# Shaping a helical minibinder against an Actinomyces substrate-binding protein

The target, a substrate-binding domain-containing protein from Actinomyces, or possibly one domain of it: MTATHHLCDLGHERLAYVGVPSAGHPDPRLAGWRRVLAQRHLRASEPVAIGWSVETGLRSAAAVRASRATGVLCGNDDLAIGLVAGLAREGVEAPRDVSVVGVDDHPHAVGMVPALTTVCLDFAGVGEAAARLALGIEVGPVVEVPSQLVVRGSTAPPA

The starting binder, 63 residues in three helices: MPLSRRERRRIFLIAIAFYVVFGDYSDDDVFEMALHYIRRRGGDERVIREAIRRALEIVREHA

Predicted complex (target, then binder):
């Protein structure tokens, strides 16, 4: 189950994306987000902000509010941490007013208020499989990074 | 406190994963992506950067 499906399953119809840089390449997280929204017959806007940092997430709160989104997918947990804080500074509470989902399951995600709904990615497992293939050990092809949605307190049905 | 052998191996494997998963990206872009992911989980910056560089070398040797 992807983060975008989670927001759609909760009933969100106005969604925003705060992305990480992709250095001129198509952003696969954005592409996946757009694909799910198309399957659900929902419009996908352009990312409201792009960056890596908590500070970028903090500064994106105004753009998220202007978008009138009730659910936001952030490209990593640092963006989500910053966005929740930035929204709170403007009197907008997650998940009551806006649901926020991150990616990476950063060690600090569980300690946030609210605790952050996010996606856990098994990059270490992929790296081990790739190393075994390079050594000639049969492990099968690596097609995608295994993922698990970790539902916490930053997401709820739209108000 | 110095990183354990096990933690250094974990960092190395994650870096390999980034170069494999994002194979269409330039090496410099993948380096930045892996660095941003790994360093937020803690650890010595110099050790992390060296582990990422070594992962690239190994991937290139087997490409």
């Amino acid at each position: 189950m992807t983060a975008t499906h989670h927001l759609c399953d909760l009933g969100h119809e106005r969604l925003a994306y705060v992305g990480v840089p992709s250095a001129g390449h198509p952003d696969p997280r954005l592409a996946g987000w757009r694909r799910v929204l198309a399957q659900r017959h929902l419009r996908a806007s352009e990312p409201v902000a792009i960056g890596w940092s908590v500070e970028t997430g903090l500064r994106s709160a105004a753009a998220v509010r202007a978008s009138r989104a009730t659910g936001v997918l952030c490209g990593n947990d640092d963006l989500a941490i910053g966005l929740v804080a930035g929204l709170a500074r403007e009197g907008v509470e997650a998940p009551r007013d806006v649901s926020v989902v991150g990616v990476d399951d950063h060690p600090h995600a569980v300690g946030m208020v609210p605790a952050l709904t996010t996606v856990c990615l098994d990059f270490a497992g992929v790296g081990e499989a790739a190393a075994r293939l390079a050594l000639g050990i049969e492990v099968g092809p690596v097609v995608e990074v295994p993922s698990q949605l970790v539902v916490r307190g930053s997401t709820a049905p739209p108000a | 406190m110095p990183l354990s052998r096990r933690e250094r191996r974990r960092i190395f494997l994650i870096a390999i994963a980034f170069y494999v998963v994002f194979g269409d990206y330039s090496d410099d872009d993948v380096f930045e992506m892996a660095l941003h992911y790994i360093r937020r989980r803690g650890g010595d910056e110099r050790v992390i950067r060296e582990a990422i560089r070594r992962a690239l070398e190994i991937v290139r040797e087997h490409a």

The site has a largely nonpolar face, where a target helix presents Phe123, Ala124, Val126, Gly127, Ala131 and Ala134, along with one charged residue, Glu128. Nearby are an acidic patch of Asp78, Asp104 and Asp105, with His106 and Pro107 beside it, and loops carrying Trp52 and Ser22, Ala23 and His25.

All the structures and binding outcomes here are computer predictions, and none has been measured. A script picks the swaps, and each variant is compared with the working design, the best so far. At first that is the starting binder, which the model cannot place on the target with confidence.

## The binder's helices and first loop

The A17V+D29Y+R40E change seems to hurt predicted binding. It adds a branched side chain to helix 1, and in helix 2 it trades an acid for a ring and reverses a charge. Neither version has a reliable pose, so there are no contacts to explain the loss.

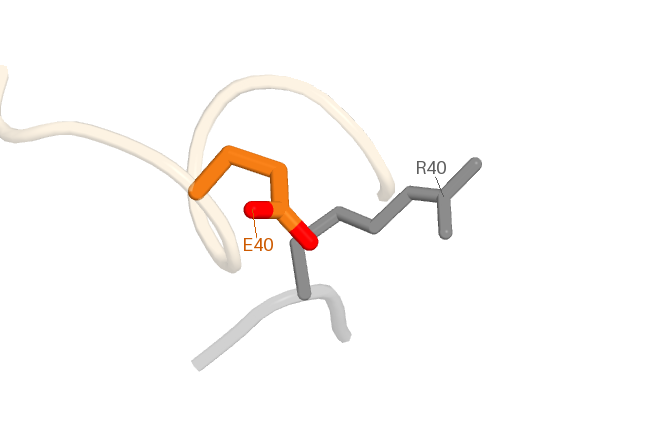
R40E with the old binder superposed on the new pose and no target residue near enough to draw; close-ups show old side chains in gray, new ones in orange and target residues in blue. The close-ups each come from a single predicted structure, whose polar contacts are dashed; some don't hold up in repeat predictions, and the text doesn't count them.

H36R, when placed in the working design, leaves predicted binding about where it was. A longer, positively charged side chain in helix 2 is not enough to settle the binder on the target, and the swap is not kept.

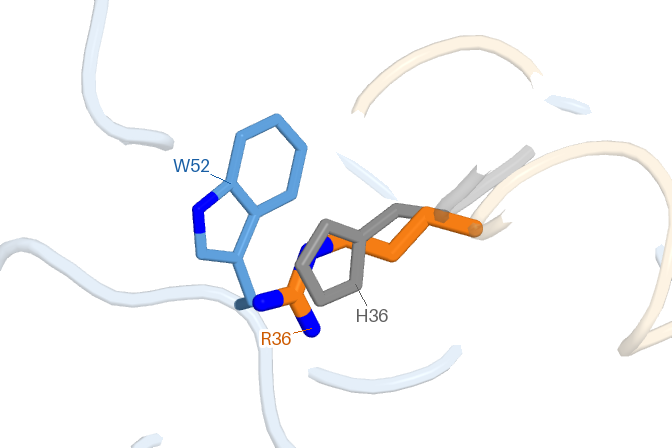
H36R and the target's Trp52.

The modelled interface with L13M+A17D+H36M is likely worse than the working design's. Two flexible methionines come in, and a carboxylate replaces a small nonpolar side chain in helix 1. Burying that charge would be costly, but with the placement still uncertain I cannot say that it is buried.

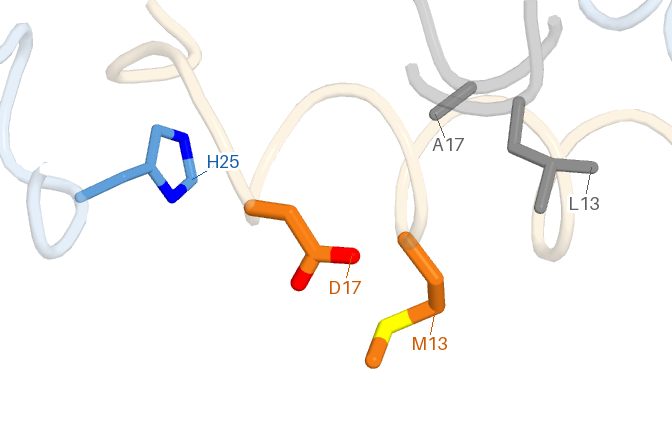
A17D and L13M with the target's His25, the old binder superposed on the new pose.

With L13T+F18Y+D29L+Y37A, predicted binding comes out weaker. Helix 1 becomes more polar at two positions, while helix 2 loses an acid and an aromatic ring. Again no dependable pose emerges, and the four effects cannot be separated.

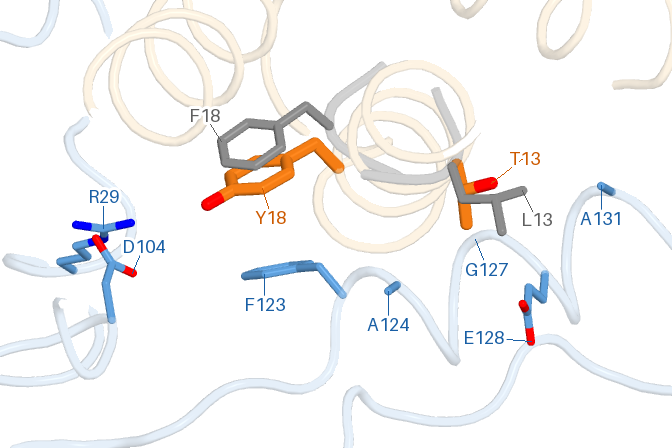
L13T and F18Y among target residues including Asp104, Phe123, Ala124, Gly127 and Glu128.

L13I+R40K+R41A+H62E is predicted to reduce affinity. The swaps at binder positions 13 and 40 are conservative, but the other two remove a positive charge from helix 2 and add a negative one to helix 3. That might suit an acidic site poorly, though there is no trustworthy pose to check it against.

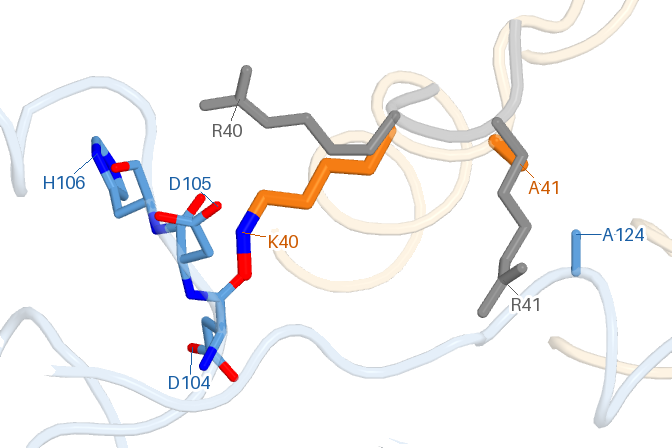
R40K and R41A with the target's Asp104, Asp105, His106 and Ala124, the old binder superposed on the new pose.

The sequence containing D24T is expected to bind about as tightly as the working design. The swap removes a charge from the loop after helix 1, and the new threonine just brushes the target's His25. So light a touch apparently adds little, and Asp24 stays.

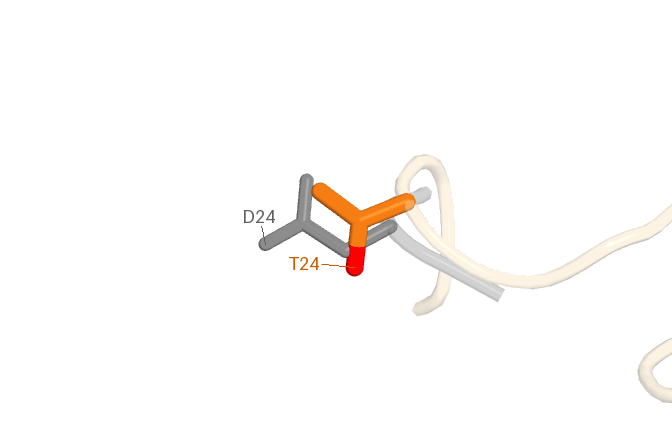
D24T, with no target residue near enough to draw.

The I16L+F18Y+D24A+R41A change seems to weaken binding in the model. It reshapes two nonpolar side chains in helix 1 and cuts a loop aspartate and a helix 2 arginine back to alanine. The binder remains poorly placed, leaving no contacts to read, and the starting sequence is still the working design.

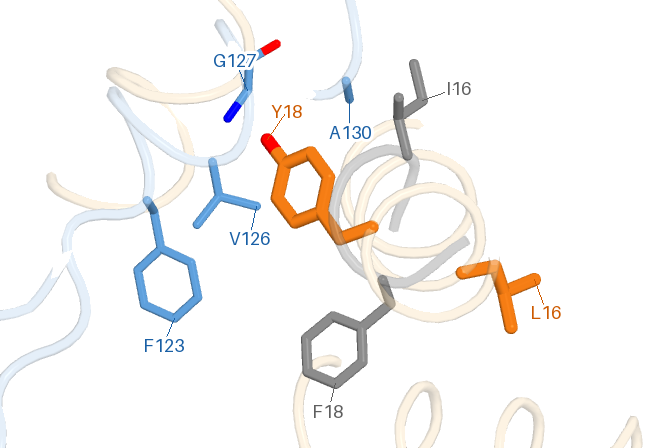
F18Y and I16L with the target's Phe123, Val126, Gly127 and Ala130.

## The Phe123 helix and the His25 loop

A17G, when placed in the working design, shifts predicted binding favorably. The binder now has a defined pose, with Gly17 in helix 1 lightly touching the target's Phe123, Val126 and Gly127. Since this is a lone swap, the credit belongs to it.

Glycine usually destabilizes a helix, but it also lets two helices approach closely, especially opposite another glycine. I infer that even alanine's methyl group is too much here. That fits the earlier losses with valine and aspartate, although both came with other swaps. Gly17 is carried forward.

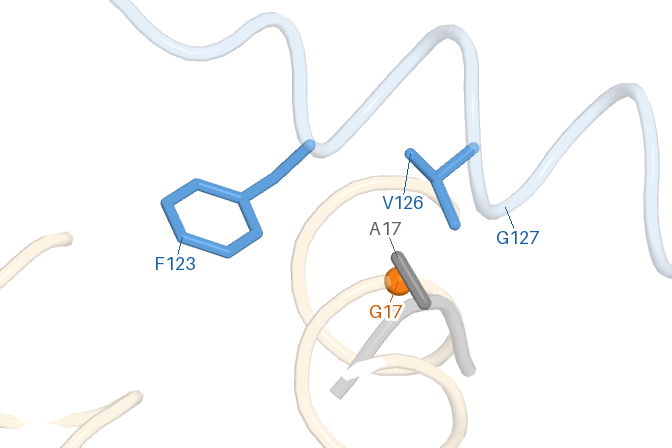
A17G with the target's Phe123, Val126 and Gly127.

The modelled interface with I14T+Y25W+E57R is likely better than the working design's. In helix 1, Ile14 rests against the target's Phe123 and Ala124, whereas threonine only grazes them. In the loop, Trp25 covers the target's Ser22 and His25 as tyrosine did, with a broader ring. Helix 3 position 57 makes no lasting target contact either way.

Two interactions appear elsewhere: the binder's Arg9 forms a salt bridge with the target's Glu128, and the binder's Asp29 hydrogen-bonds to the target's His25. The binder may be sitting a little differently, but no single swap can claim the gain. All three join the working design.

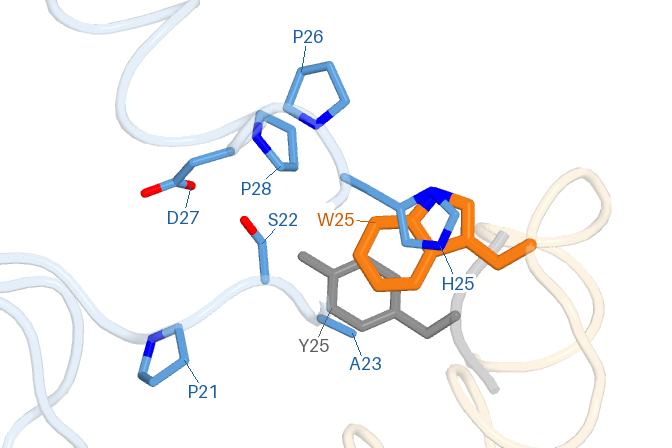
Y25W with the target loop from Pro21 to Pro28, including Ser22 and His25.

## The acidic patch and the neighboring loops

With V20L+D29W+R40W+R41F, predicted binding comes out far weaker, and the model can no longer place the binder reliably. In the working design, Val20 in helix 1 lies against the target's Val126, and Asp29 in helix 2 bonds to the target's His25. Further along helix 2, Arg40 forms salt bridges with the target's Asp78 and Asp104, and Arg41 hydrogen-bonds to the backbone of Asp104 and Asp105.

Three polar partners thus give way to bulky rings that cannot reproduce this network, while leucine may crowd the close approach of helix 1. Any of these could contribute, and none is kept.

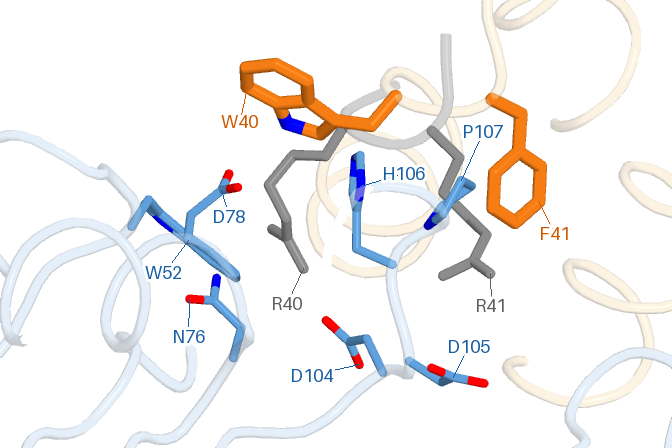
R40W and R41F with target residues including Trp52, Asp78, Asp104, Asp105 and His106, the variant superposed on the earlier design's pose.

D29E+H36R+R40Q, all in helix 2, is predicted to enhance affinity. Glu29 keeps aspartate's hydrogen bond to the target's His25 and its contact with Ala23. Arg36 lies against the target's Trp52, as histidine did, and arginine's flat charged group is well suited to an indole ring. Gln40 gives up both salt bridges, instead hydrogen-bonding to the target's Asp104 and leaning on His106.

A positive charge at position 40 is therefore dispensable in this combination, where a neutral hydrogen-bond donor serves. H36R alone made no difference in the unsettled starting binder, which says little about its share here. All three swaps are carried forward.

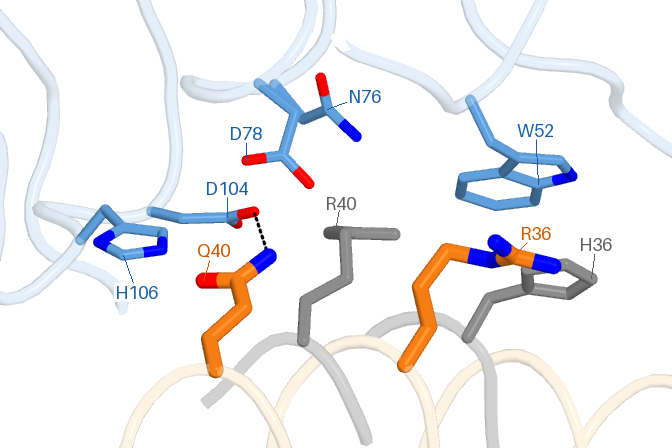
R40Q and H36R with the target's Trp52, Asn76, Asp78, Asp104 and His106.

The sequence containing F22Y+G43S is expected to bind more loosely. Binder position 22, in the first loop, sits against the target's Phe123 with either ring, and position 43, in the loop after helix 2, has no persistent target contact. What goes missing is the bond from the binder's Arg41 to the backbone of the target's Asp104. Serine may restrict a turn that needs glycine's flexibility and so displace Arg41, but the pair does not isolate that effect. Both swaps are dropped.

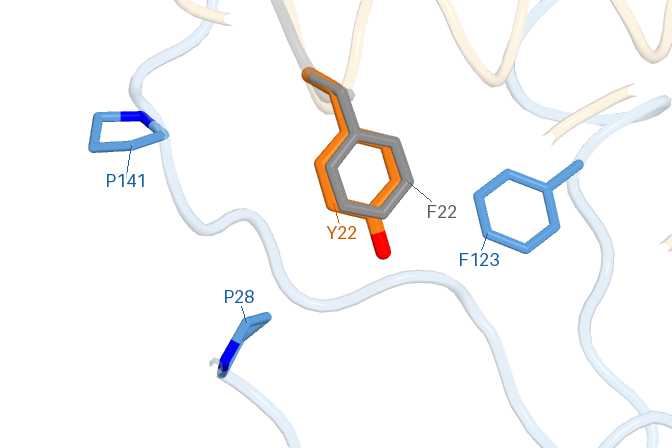
F22Y with the target's Pro28, Phe123 and Pro141.

The W25Y+E29D change seems to do essentially nothing to predicted binding. Both swaps restore starting residues. Tyr25 still covers the target's His25, with Ala23 replacing Ser22 as its other partner, and Asp29 keeps its Ala23 contact but loses the hydrogen bond to His25. Unless the two effects cancel, this edge accepts either ring and either acid. Trp25 and Glu29 stay.

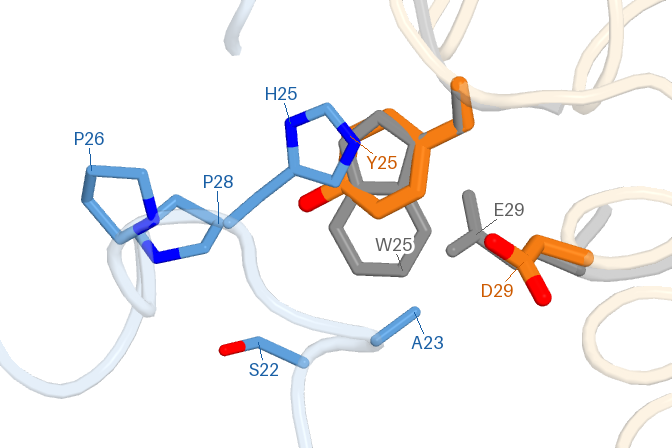
W25Y and E29D with the target's Ser22, Ala23, His25, Pro26 and Pro28.

T14M+W25Y+R41V, when placed in the working design, shifts predicted binding sharply for the worse, and the defined pose is lost. Tyrosine at binder position 25 has just been tolerated, so suspicion falls on the other two. Methionine is long for a spot where threonine skims the target's Phe123 and Ala124. Valine cannot replace Arg41's hydrogen bonds to the target's Asp104 and Asp105 backbone, and is probably too short to reach Pro107 as arginine does. Every variant that has replaced Arg41 has fared worse, though always with accompanying swaps.

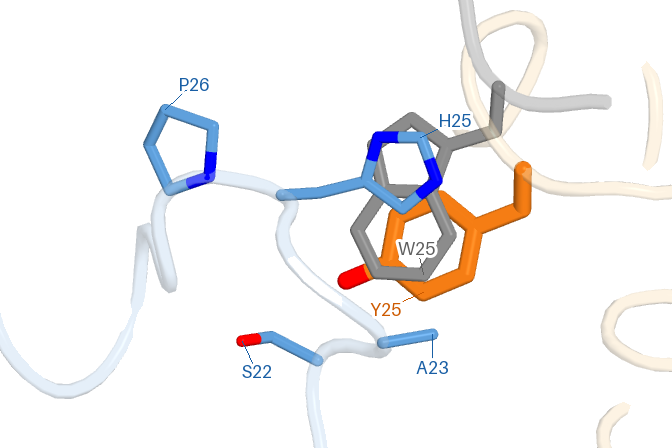
W25Y with the target's Ser22, Ala23, His25 and Pro26.

## Helix 3 and the rim of the interface

The modelled interface with E50R+A51L is likely better than the working design's. Neither helix 3 position touches the target consistently, before or after, so contacts do not explain the gain. Leucine might firm up the binder's own packing, and the charge reversal might suit an acidic partner, but both are guesses. The pair is carried forward.

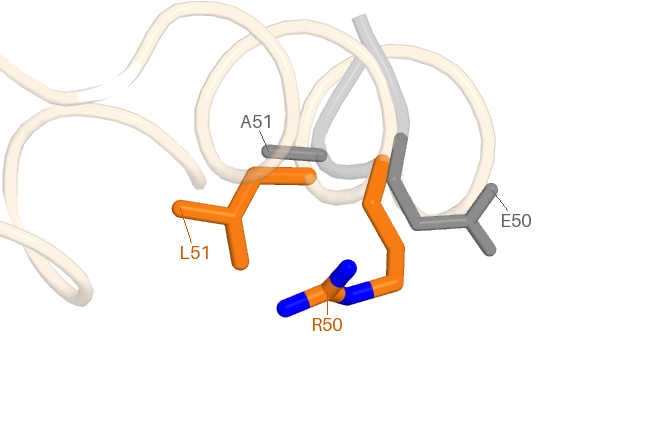
E50R and A51L, with no target residue near enough to draw.

With T14I+F18W+E29V+R36V, predicted binding comes out far weaker. In helix 1, Ile14 packs against the target's Ala124, and Trp18 meets Phe123 as phenylalanine did. In helix 2, Val29 keeps the contact with the target's Ala23 but cannot hydrogen-bond to His25, and Val36 only grazes Trp52 and Asn76, where arginine lay firmly on the indole.

The binder seems to shift: its Phe22 and Trp25 now reach the target's Pro28, its Asp24 meets Pro141, and its His62 leaves Ala134. Losing the His25 bond cost nothing evident earlier, so I suspect the extra bulk on helix 1 or the thinner cover on Trp52. The new contacts do not compensate, and the variant is set aside.

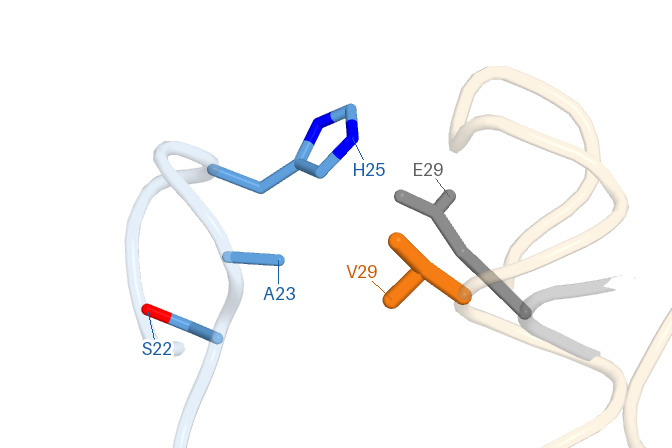
E29V with the target's Ser22, Ala23 and His25.

R10T+F22Y+G42H+I58M is predicted to enhance affinity. Thr10 in helix 1 brushes the target's Ala124 much as arginine did, Tyr22 keeps the contact with Phe123, and loop position 42 stays clear of the target. The new packing comes from helix 3, where Met58 reaches the target's Ala131, which isoleucine did not steadily touch. The binder's Gln40 also gains a hydrogen bond to the target's Asp78.

Methionine's longer, flexible chain plausibly suits that shallow nonpolar spot, although its contribution is not isolated. Tyr22 has now appeared in both a loss and a gain, which points toward G43S in the earlier loss without proving it. All four swaps enter the working design.

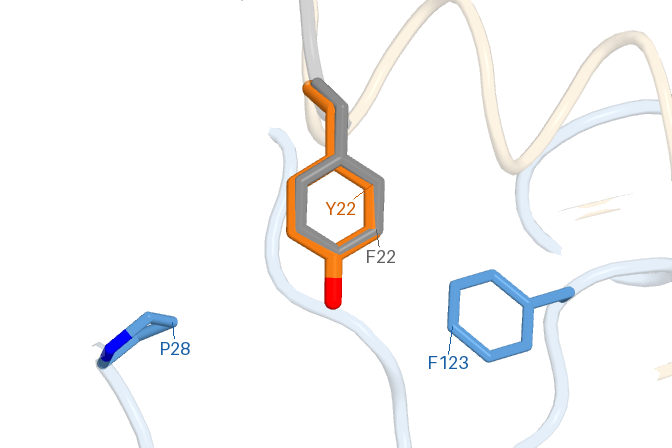
F22Y with the target's Pro28 and Phe123.

The sequence containing S4T is expected to bind with about the same tightness. This position lies just ahead of helix 1 and makes no sustained target contact with either small hydroxyl side chain. Ser4 stays.

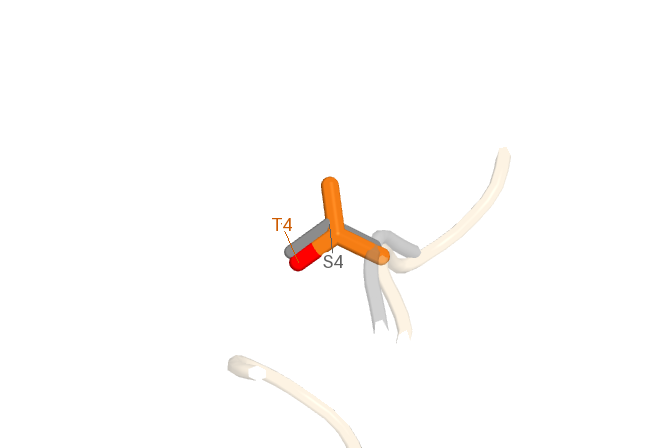
S4T, with no target residue near enough to draw.

## What the target wants from a binder

The best design overall carries R10T+I14T+A17G+F22Y+Y25W+D29E+H36R+R40Q+G42H+E50R+A51L+E57R+I58M. It is predicted to bind far better than the starting binder, and its modelled interface is confident.

Its sequence: MPLSRRERRTIFLTAIGFYVVYGDWSDDEVFEMALRYIRQRHGDERVIRRLIRRALRMVREHA

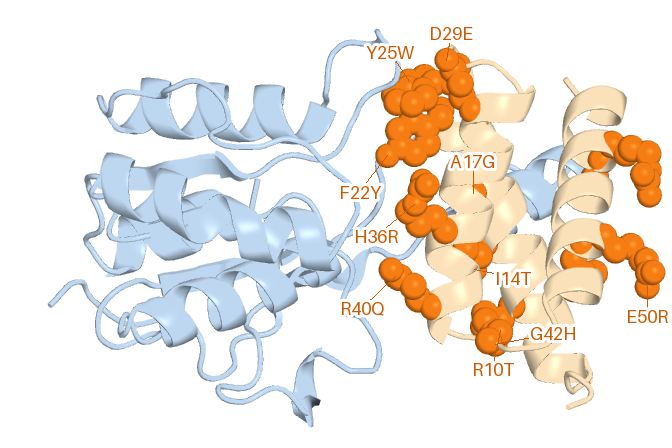
The whole final complex, with the target in pale blue, the binder in pale orange and the side chains that differ from the start as orange spheres.

The predictions favor a close, nonpolar fit along the target's Phe123 helix. The clearest preference is for glycine at binder position 17, the only gain traced to a single swap. Around it, the binder's Leu13 meets Ala124 and Glu128, Ile16 covers Gly127, and Val20 and Val21 meet Val126. The binder's Phe18, Val21, Tyr22 and Tyr37 gather around the target's Phe123, with Tyr37 also bonding to the backbone of Leu121. Met58 and His62 extend the binder's reach to Ala131 and Ala134.

At the acidic patch, the predictions favor hydrogen-bond donors: glutamine at binder position 40 for the target's Asp78, and arginine at 41 for the backbone of Asp104 and Asp105. They also favor arginine at 36 against the target's Trp52. Beside the target's His25, either tryptophan or tyrosine serves at binder position 25, and either acid at 29.

What they disfavor is any side chain at binder position 17, extra bulk at 14, 18 or 20, and nonpolar replacements at 29, 36, 40 or 41. Most of these cautions come from variants with several swaps, so they are firmer as a pattern than for any one position.